A tryptophan, set in a largely hydrophobic strand near the C terminus, is the most distinctive residue of this site on a glycosyltransferase from the Bacillus cereus group.

Target sequence, possibly a single domain: MITISLCMIVKNEEHTLDRCLQSVKGIPDEIIILDTGSIDRTKEIAKKWTNQVYNFKWIHDFSAARNEAFRHATMDYIFWLEMIF

Starting minibinder, 93 residues: KRRVVIGVRPTGSTGEPVATLALNPDTTDDEPAEDRLQTTIDAISLVLRRNKNNPEELEEALAELAADFFRNTPDFEAFIDPDALRSFMRAQQ

In silico complex, binder last:
């Protein structure tokens, strides 16, 4: 059976994050959330789902943020979502 | 411009993507973009759920899903892998 790390890269998604996590509930064996500078309740909401909530200063580079999130992944496959502006 | 990128690949792999989809939410207003994101997440989740015991079938199912999104989503921006895309286009003949 393969195992899945969910990696989410988020910024100011307090209205969306919980719905997204509910929709994939039961699929990931590990959830990693990389917050790139939220000023709303995004991190508060994320911590209800996982203790792997990390801060990453947005440097206008999706690949850099993605690679940092992936560095924390320990399962067989990475399922990732990039939800930033 | 809003940008949402969704992908699946083996952990630790480089240059070997299974599937990557980028959604361009500029088609209408925010609600349609959010619905398309959720629809895409639901589709990927179904493939992951059905194929957790079959890694090769999982990769084929994800590639097929990406090809379907490419065909049915005219504002699709993602490039998954030029070689994988070429294979999808040839399979459509």
């Amino acid at each position: 059976m393969i195992t899945i790390s969910l990696c989410m890269i988020v910024k100011n998604e307090e209205h969306t994050l919980d719905r997204c996590l509910q929709s994939v509930k039961g699929i990931p064996d590990e959830i990693i959330i990389l917050d790139t500078g939220s000023i709303d309740r995004t991190k508060e909401i994320a911590k209800k789902w996982t203790n792997q909530v990390y801060n990453f200063k947005w440097i206008h580079d999706f690949s850099a943020a993605r690679n940092e999130a992936f560095r924390h992944a320990t399962m067989d496959y990475i399922f990732w979502l990039e939800m930033i502006f | 411009k809003r940008r949402v990128v969704i992908g699946v690949r083996p952990t630790g792999s480089t240059g070997e993507p299974v599937a990557t989809l980028a959604l361009n939410p500029d088609t209408t207003d925010d609600e349609p973009a959010e619905d398309r994101l959720q629809t895409t997440i639901d589709a990927i989740s179904l493939v992951l759920r059905r194929n957790k015991n079959n890694p090769e079938e999982l990769e084929e199912a994800l590639a097929e899903l990406a090809a379907d999104f490419f065909r049915n989503t005219p504002d699709f921006e993602a490039f998954i892998d030029p070689d994988a895309l070429r294979s999808f286009m040839r399979a459509q003949q």

Every structure and binding outcome here came from computation, and none was measured. Each variant was built on the incumbent, the best design so far. Changes always refer to binder residues.

## Variant 1: I6 and R9

I6→Y + R9→Q altered strand 1 of the starting design, which had no reliable placement on the target. The pair had essentially no predicted effect. The binder still could not be placed, and the start remained the incumbent.

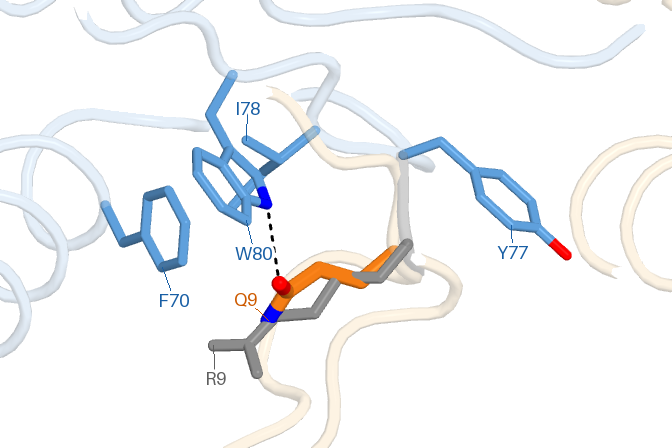
R9→Q near target F70, I78 and W80, with the old side chain gray, the new one orange and target residues blue. The close-ups each come from a single predicted structure, whose polar contacts are dashed; the text counts only contacts that most of the models share.

## Variant 2: K52 and R86

K52→R + R86→D changed a loop and helix 3, neither with dependable contacts yet. The modelled outcome was a more stable complex, and both changes were kept. R52 formed a salt bridge with target D29, hydrogen-bonded to the backbone of I2 and I27, and rested against I4. D86 only grazed target F62, S63 and R66. Arginine's broad, hydrogen-bonding tip plausibly anchored the loop, although removing positive charge near target R66 may also have helped.

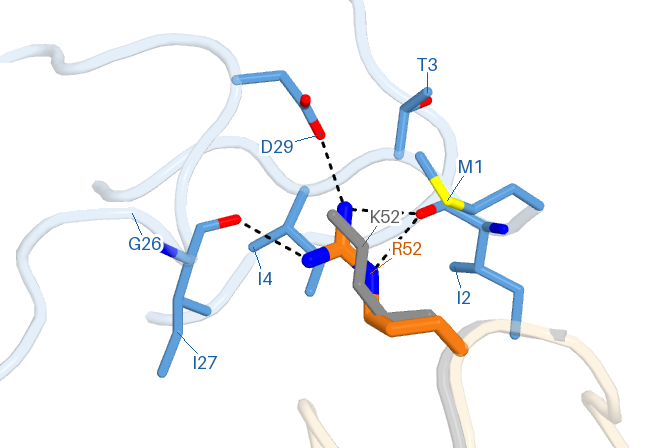
K52→R beside target I2, I4, I27 and D29.

## Variant 3: P10

P10→R replaced a strand 1 proline lying against target Y77. It produced tighter predicted binding and was carried forward. R10 kept that contact, and binder E34 reached target T16. Proline lacks a backbone NH and fits strands poorly, so its removal may have steadied this one.

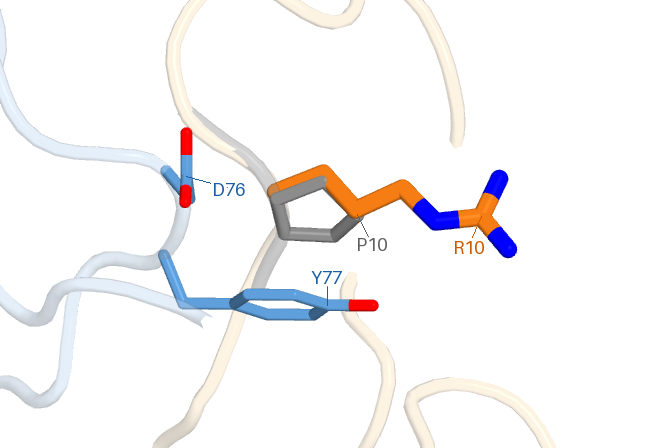
P10→R beside target D76 and Y77.

## Variant 4: T11

T11→R changed a loop residue that touched target A73 and I78 and hydrogen-bonded to the backbone of M75 and D76. The verdict was unchanged predicted binding, so the incumbent stood. R11 kept the main-chain bond to target D76 and reached T74, while binder R9 lost its packing with target I78. Gains and losses may have cancelled.

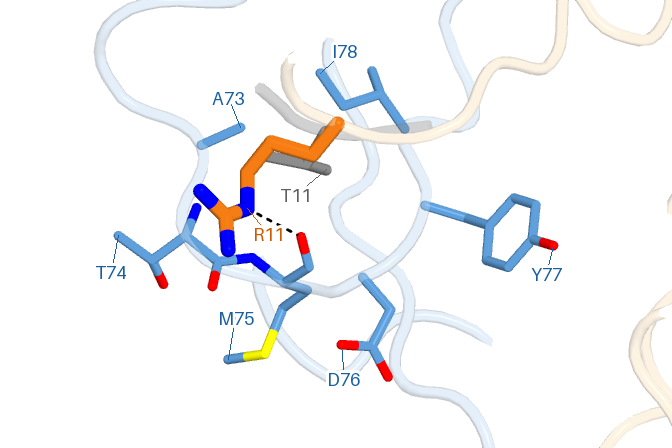
T11→R beside target A73, T74, M75, D76 and I78.

## Variant 5: R2 and T11

R2→E + T11→Y replaced that threonine and a loop arginine that paired with target E13 and touched F85. The variant was a predicted regression. E2 lost the salt bridge and merely brushed target I84 and F85, while Y11 kept the main-chain bond to target D76. Charge reversal near target E13 was a likely cost, though it was not tested alone.

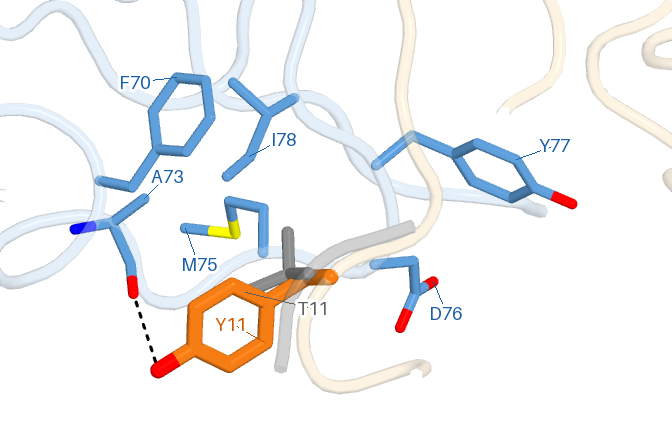
T11→Y beside target A73, M75, D76 and I78.

## Variant 6: L48 and L58

L48→V + L58→D changed a helix 1 leucine nestled against target I4, I27 and F79, and a helix 2 leucine against target Y77. The prediction was strongly unfavorable. The binder no longer had a credible position. Valine is shorter and less suited to helices, and aspartate brings charge to a hydrophobic contact, so either could have been responsible.

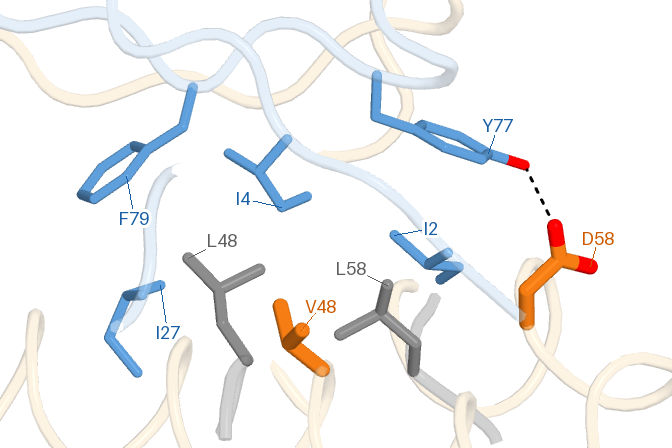
L48→V + L58→D among target I2, I4, I27, Y77 and F79.

## Variant 7: R3 and R10

R3→Q + R10→L replaced strand 1 arginines that touched target F62 and Y77 respectively. Together they destabilized the modelled complex. Q3 kept the backbone bond to target I84 but lost F62. L10 still met target Y77, although binder E59 no longer did. Either lost contact might have mattered.

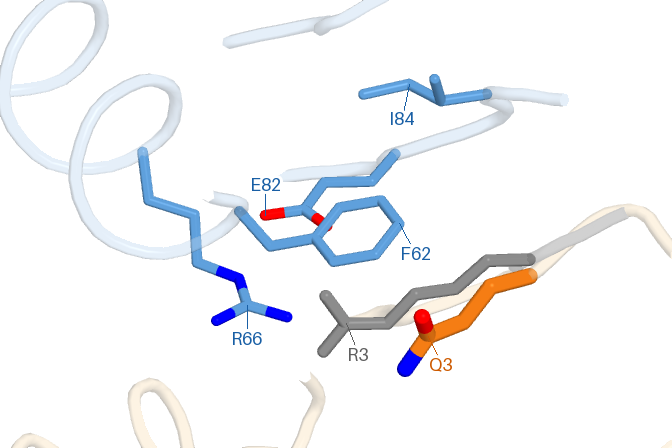
R3→Q near target F62, R66, E82 and I84.

## Variant 8: R3

R3→V again replaced the arginine that lay against target F62 and bonded to the backbone of I84. Predicted binding was equivalent, and the incumbent stayed. V3 retained only the backbone bond. The F62 contact therefore seemed dispensable here, casting some suspicion on R10→L in variant 7, though valine may simply suit a strand better than glutamine.

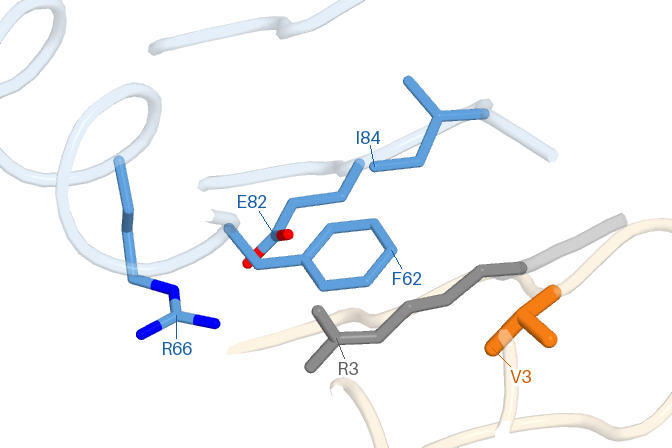
R3→V near target F62, R66, E82 and I84.

## Variant 9: V4 and P55

V4→L + P55→A changed a strand 1 valine that skimmed target E82 and a helix 2 proline set against target I2. The verdict was improved predicted binding, and both were adopted. L4 lightly touched target E82 and M83, and A55 lightly touched target I2 and Y77, while binder E34 lost target T16 and R19. These contacts did not explain the gain.

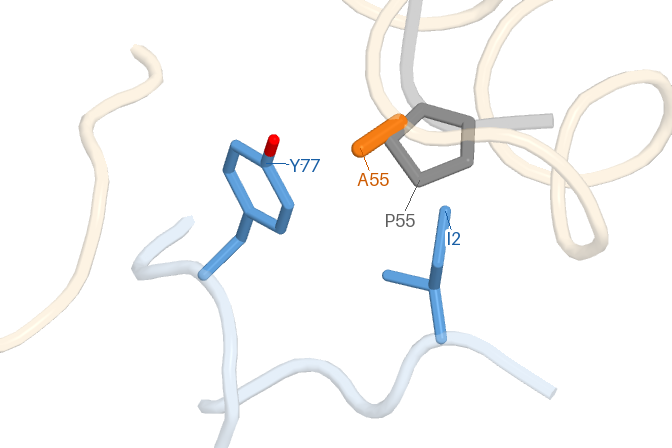
P55→A beside target I2 and Y77.

## Variant 10: V5

V5→A shortened a strand 1 residue that met target E82 through both packing and a backbone hydrogen bond. It fell behind the incumbent in the prediction. A5 kept both interactions, so the cost may have come from alanine's smaller surface and weaker preference for strands.

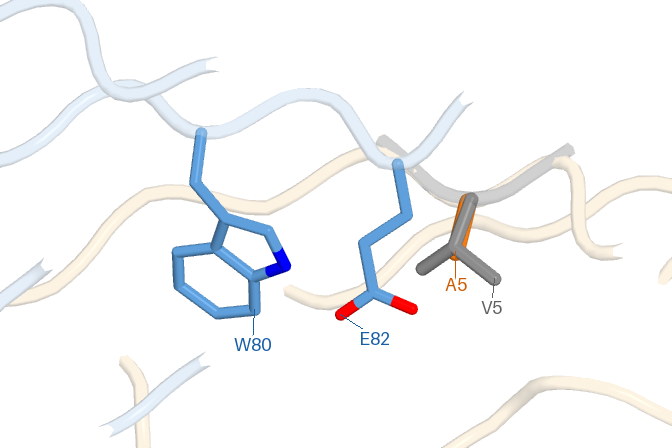
V5→A beside target W80 and E82.

## Variant 11: T11 and D42

T11→E + D42→S changed the threonine held against target A73, M75, D76 and I78, and a helix 1 aspartate in faint contact with target S23. The pair was predicted to be unfavorable. S42 stayed marginal, but E11 lost target A73 and the side-chain hydrogen bonds, and binder R3 lost a salt bridge with target E82. An acid beside target D76 may have been a poor match.

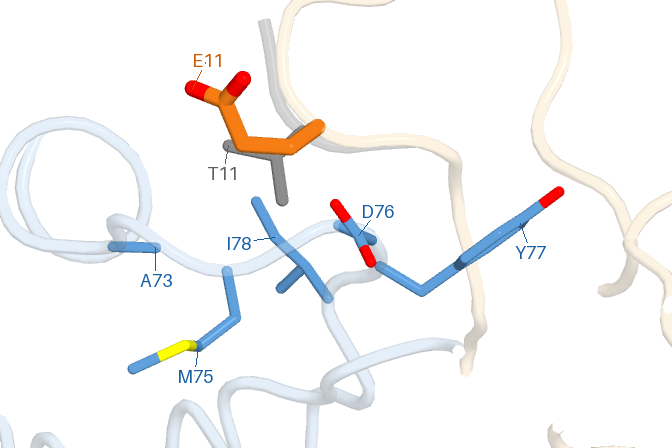
T11→E beside target A73, M75, D76 and I78.

## Variant 12: E31 and L37

E31→D + L37→F altered helix 1, where E31 had no lasting target contact and L37 leaned on target M83. The pair stabilized the computed complex and joined the incumbent. D31 remained unengaged, while F37 kept target M83. Binder R2, R3 and T20 gained contacts with target T16, I84 and W80 respectively, and binder D86 lost a salt bridge with target R66. Aromatic rings pack well with methionine, making F37 the likelier contributor, though it was not isolated.

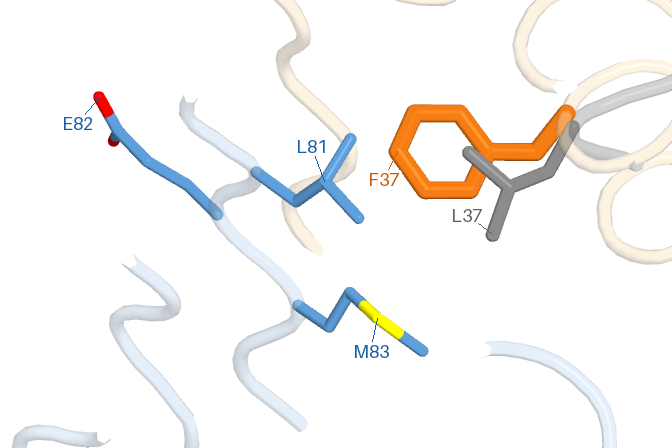
L37→F beside target L81, E82 and M83.

## Variant 13: R3 and T11

R3→Q + T11→R replaced an arginine now touching target F62, E82 and I84, close to the like charge of R66, and the threonine bonded to target M75 and D76. Predicted binding was looser. Q3 gave up the salt bridge to target E82, and R11 reached target T74 as binder R9 again lost packing with target I78. Since T11→R had been neutral earlier, R3→Q was the stronger suspect.

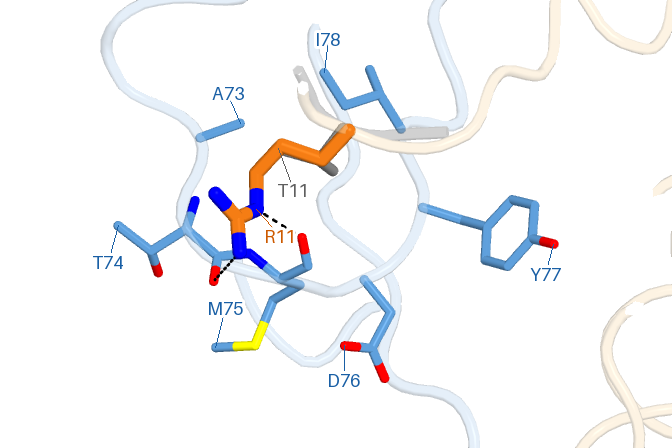
T11→R beside target A73, T74, M75, D76 and I78.

## Variant 14: R2 and R9

R2→P + R9→T removed one arginine contacting target E13, T16 and F85, and another lying across target F70, I78 and W80. The verdict was sharply reduced predicted binding. P2 held only target F85, and T9 kept its backbone bond to target I78 but lost W80. Both arginines probably supplied reach that the shorter residues lacked.

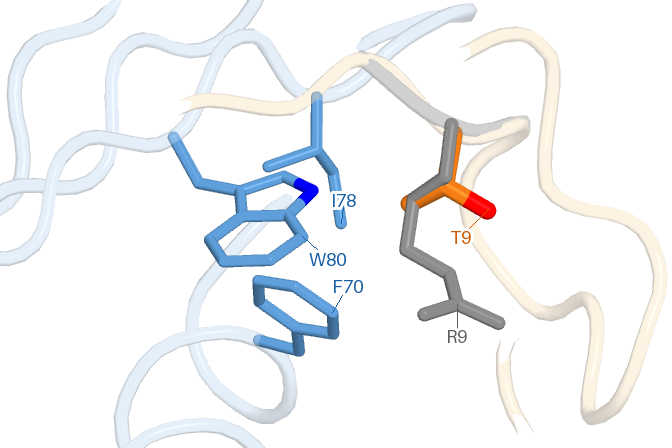
R9→T beside target F70, I78 and W80.

## Variant 15: R10 and T11

R10→P + T11→R changed the residue against target Y77 and its neighbor, bonded to target M75 and D76. This was a predicted step back from the incumbent. P10 still touched target Y77 and R11 reached T74, but binder R9 lost packing with target I78 and binder R49 lost its bond to target K25. As in variant 3, proline seemed a poor fit for the strand.

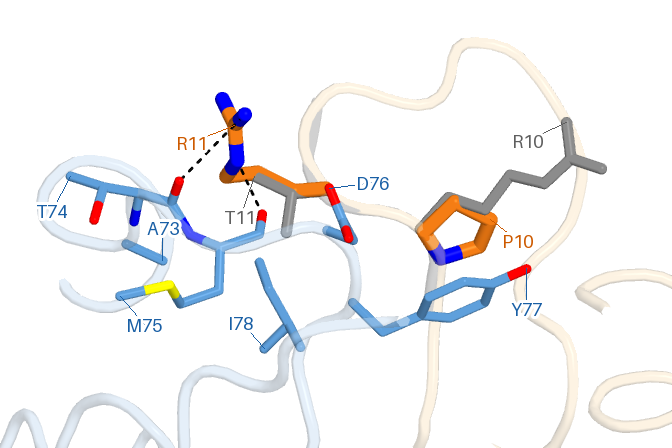
R10→P + T11→R beside target M75, D76, Y77 and I78.

## Variant 16: R3 and R49

R3→V + R49→Y replaced the arginine touching target F62, E82 and I84, and a helix 1 arginine that lay on target I27 and bonded to the backbone of K25. The modelled effect was unfavorable. V3 kept only its backbone bond to target I84, and Y49 kept only target I27. R3→V had been tolerated earlier, which pointed toward R49→Y, but R3 had since acquired more contacts to lose.

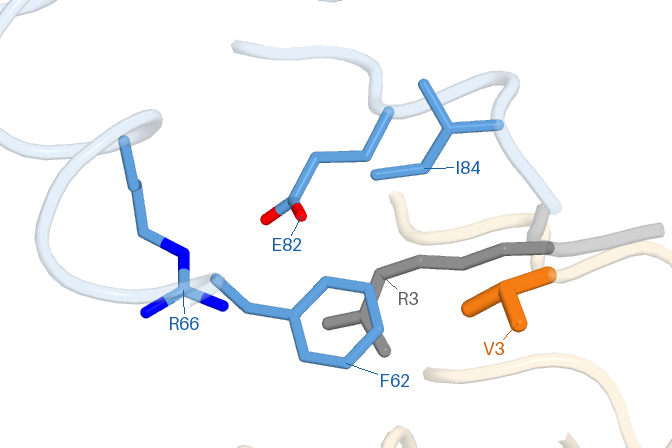
R3→V near target F62, R66, E82 and I84.

## Variant 17: T11 and E34

T11→Y + E34→N changed the threonine against target A73, M75, D76 and I78, and a helix 1 glutamate that again touched target T16 and paired with R19. The modelled complex was greatly destabilized. N34 made no persistent contact, and Y11 lost target I78 and the side-chain hydrogen bonds. The missing salt bridge may have contributed, but variant 9 had advanced without it, so tyrosine's bulk was also suspect.

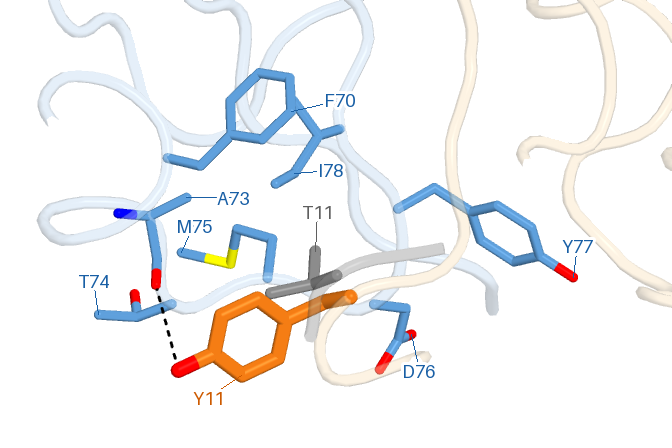
T11→Y beside target A73, M75, D76 and I78.

## Variant 18: V5 and F37

V5→K + F37→L changed the residues resting on target E82 and M83 respectively. Predicted binding was much looser. Both contacts survived, but K5 brought positive charge near target R66, and binder R2 lost target E13 and T16. Repulsion probably compounded the loss of the aromatic ring.

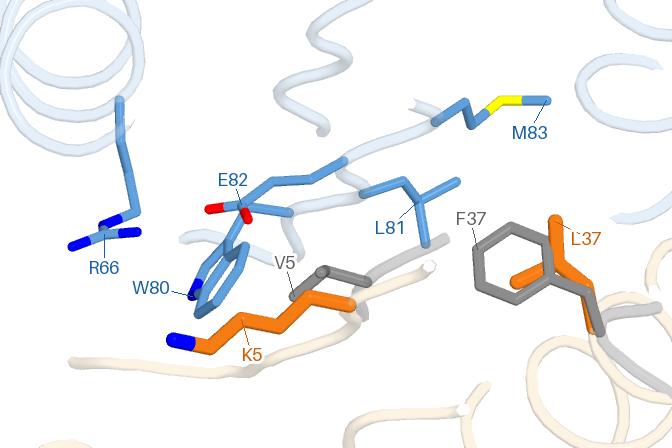
V5→K + F37→L near target R66, E82 and M83.

## What the predictions favored

The best design was variant 12, carrying V4→L + P10→R + E31→D + L37→F + K52→R + P55→A + R86→D. It had a confidently modelled interface and far better predicted binding than the start.

Final sequence: KRRLVIGVRRTGSTGEPVATLALNPDTTDDDPAEDRFQTTIDAISLVLRRNRNNAEELEEALAELAADFFRNTPDFEAFIDPDALDSFMRAQQ

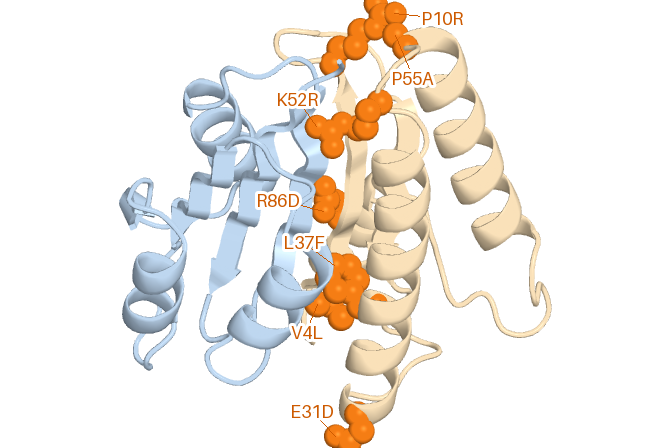
The final complex, with the target pale blue, the binder pale orange and side chains differing from the start as orange spheres.

The predictions favored a binder that paired with the target's last strand, using the backbone of binder positions 3, 5, 7, 9 and 11 against target I84, E82, W80, I78 and D76. Along it they preferred valine at 5, arginine rather than proline at 10, and a long side chain at 9 across target F70 and W80. Nothing tried at 11 surpassed threonine.

Hydrophobic binder residues covered the neighboring surface: F37 on target M83, L48 on target I4, I27 and F79, and L58 on target I2 and Y77. Around them, the favored design paired binder R2, R3, E34 and R52 with target E13, E82, R19 and D29 respectively, and binder R49 with the target K25 backbone.

The models argued against shrinking or charging those leucines, putting proline in the pairing strand, removing the charge at binder position 2, or placing lysine at 5 near target R66. Most of these preferences came from paired changes, so the individual contributions remained uncertain.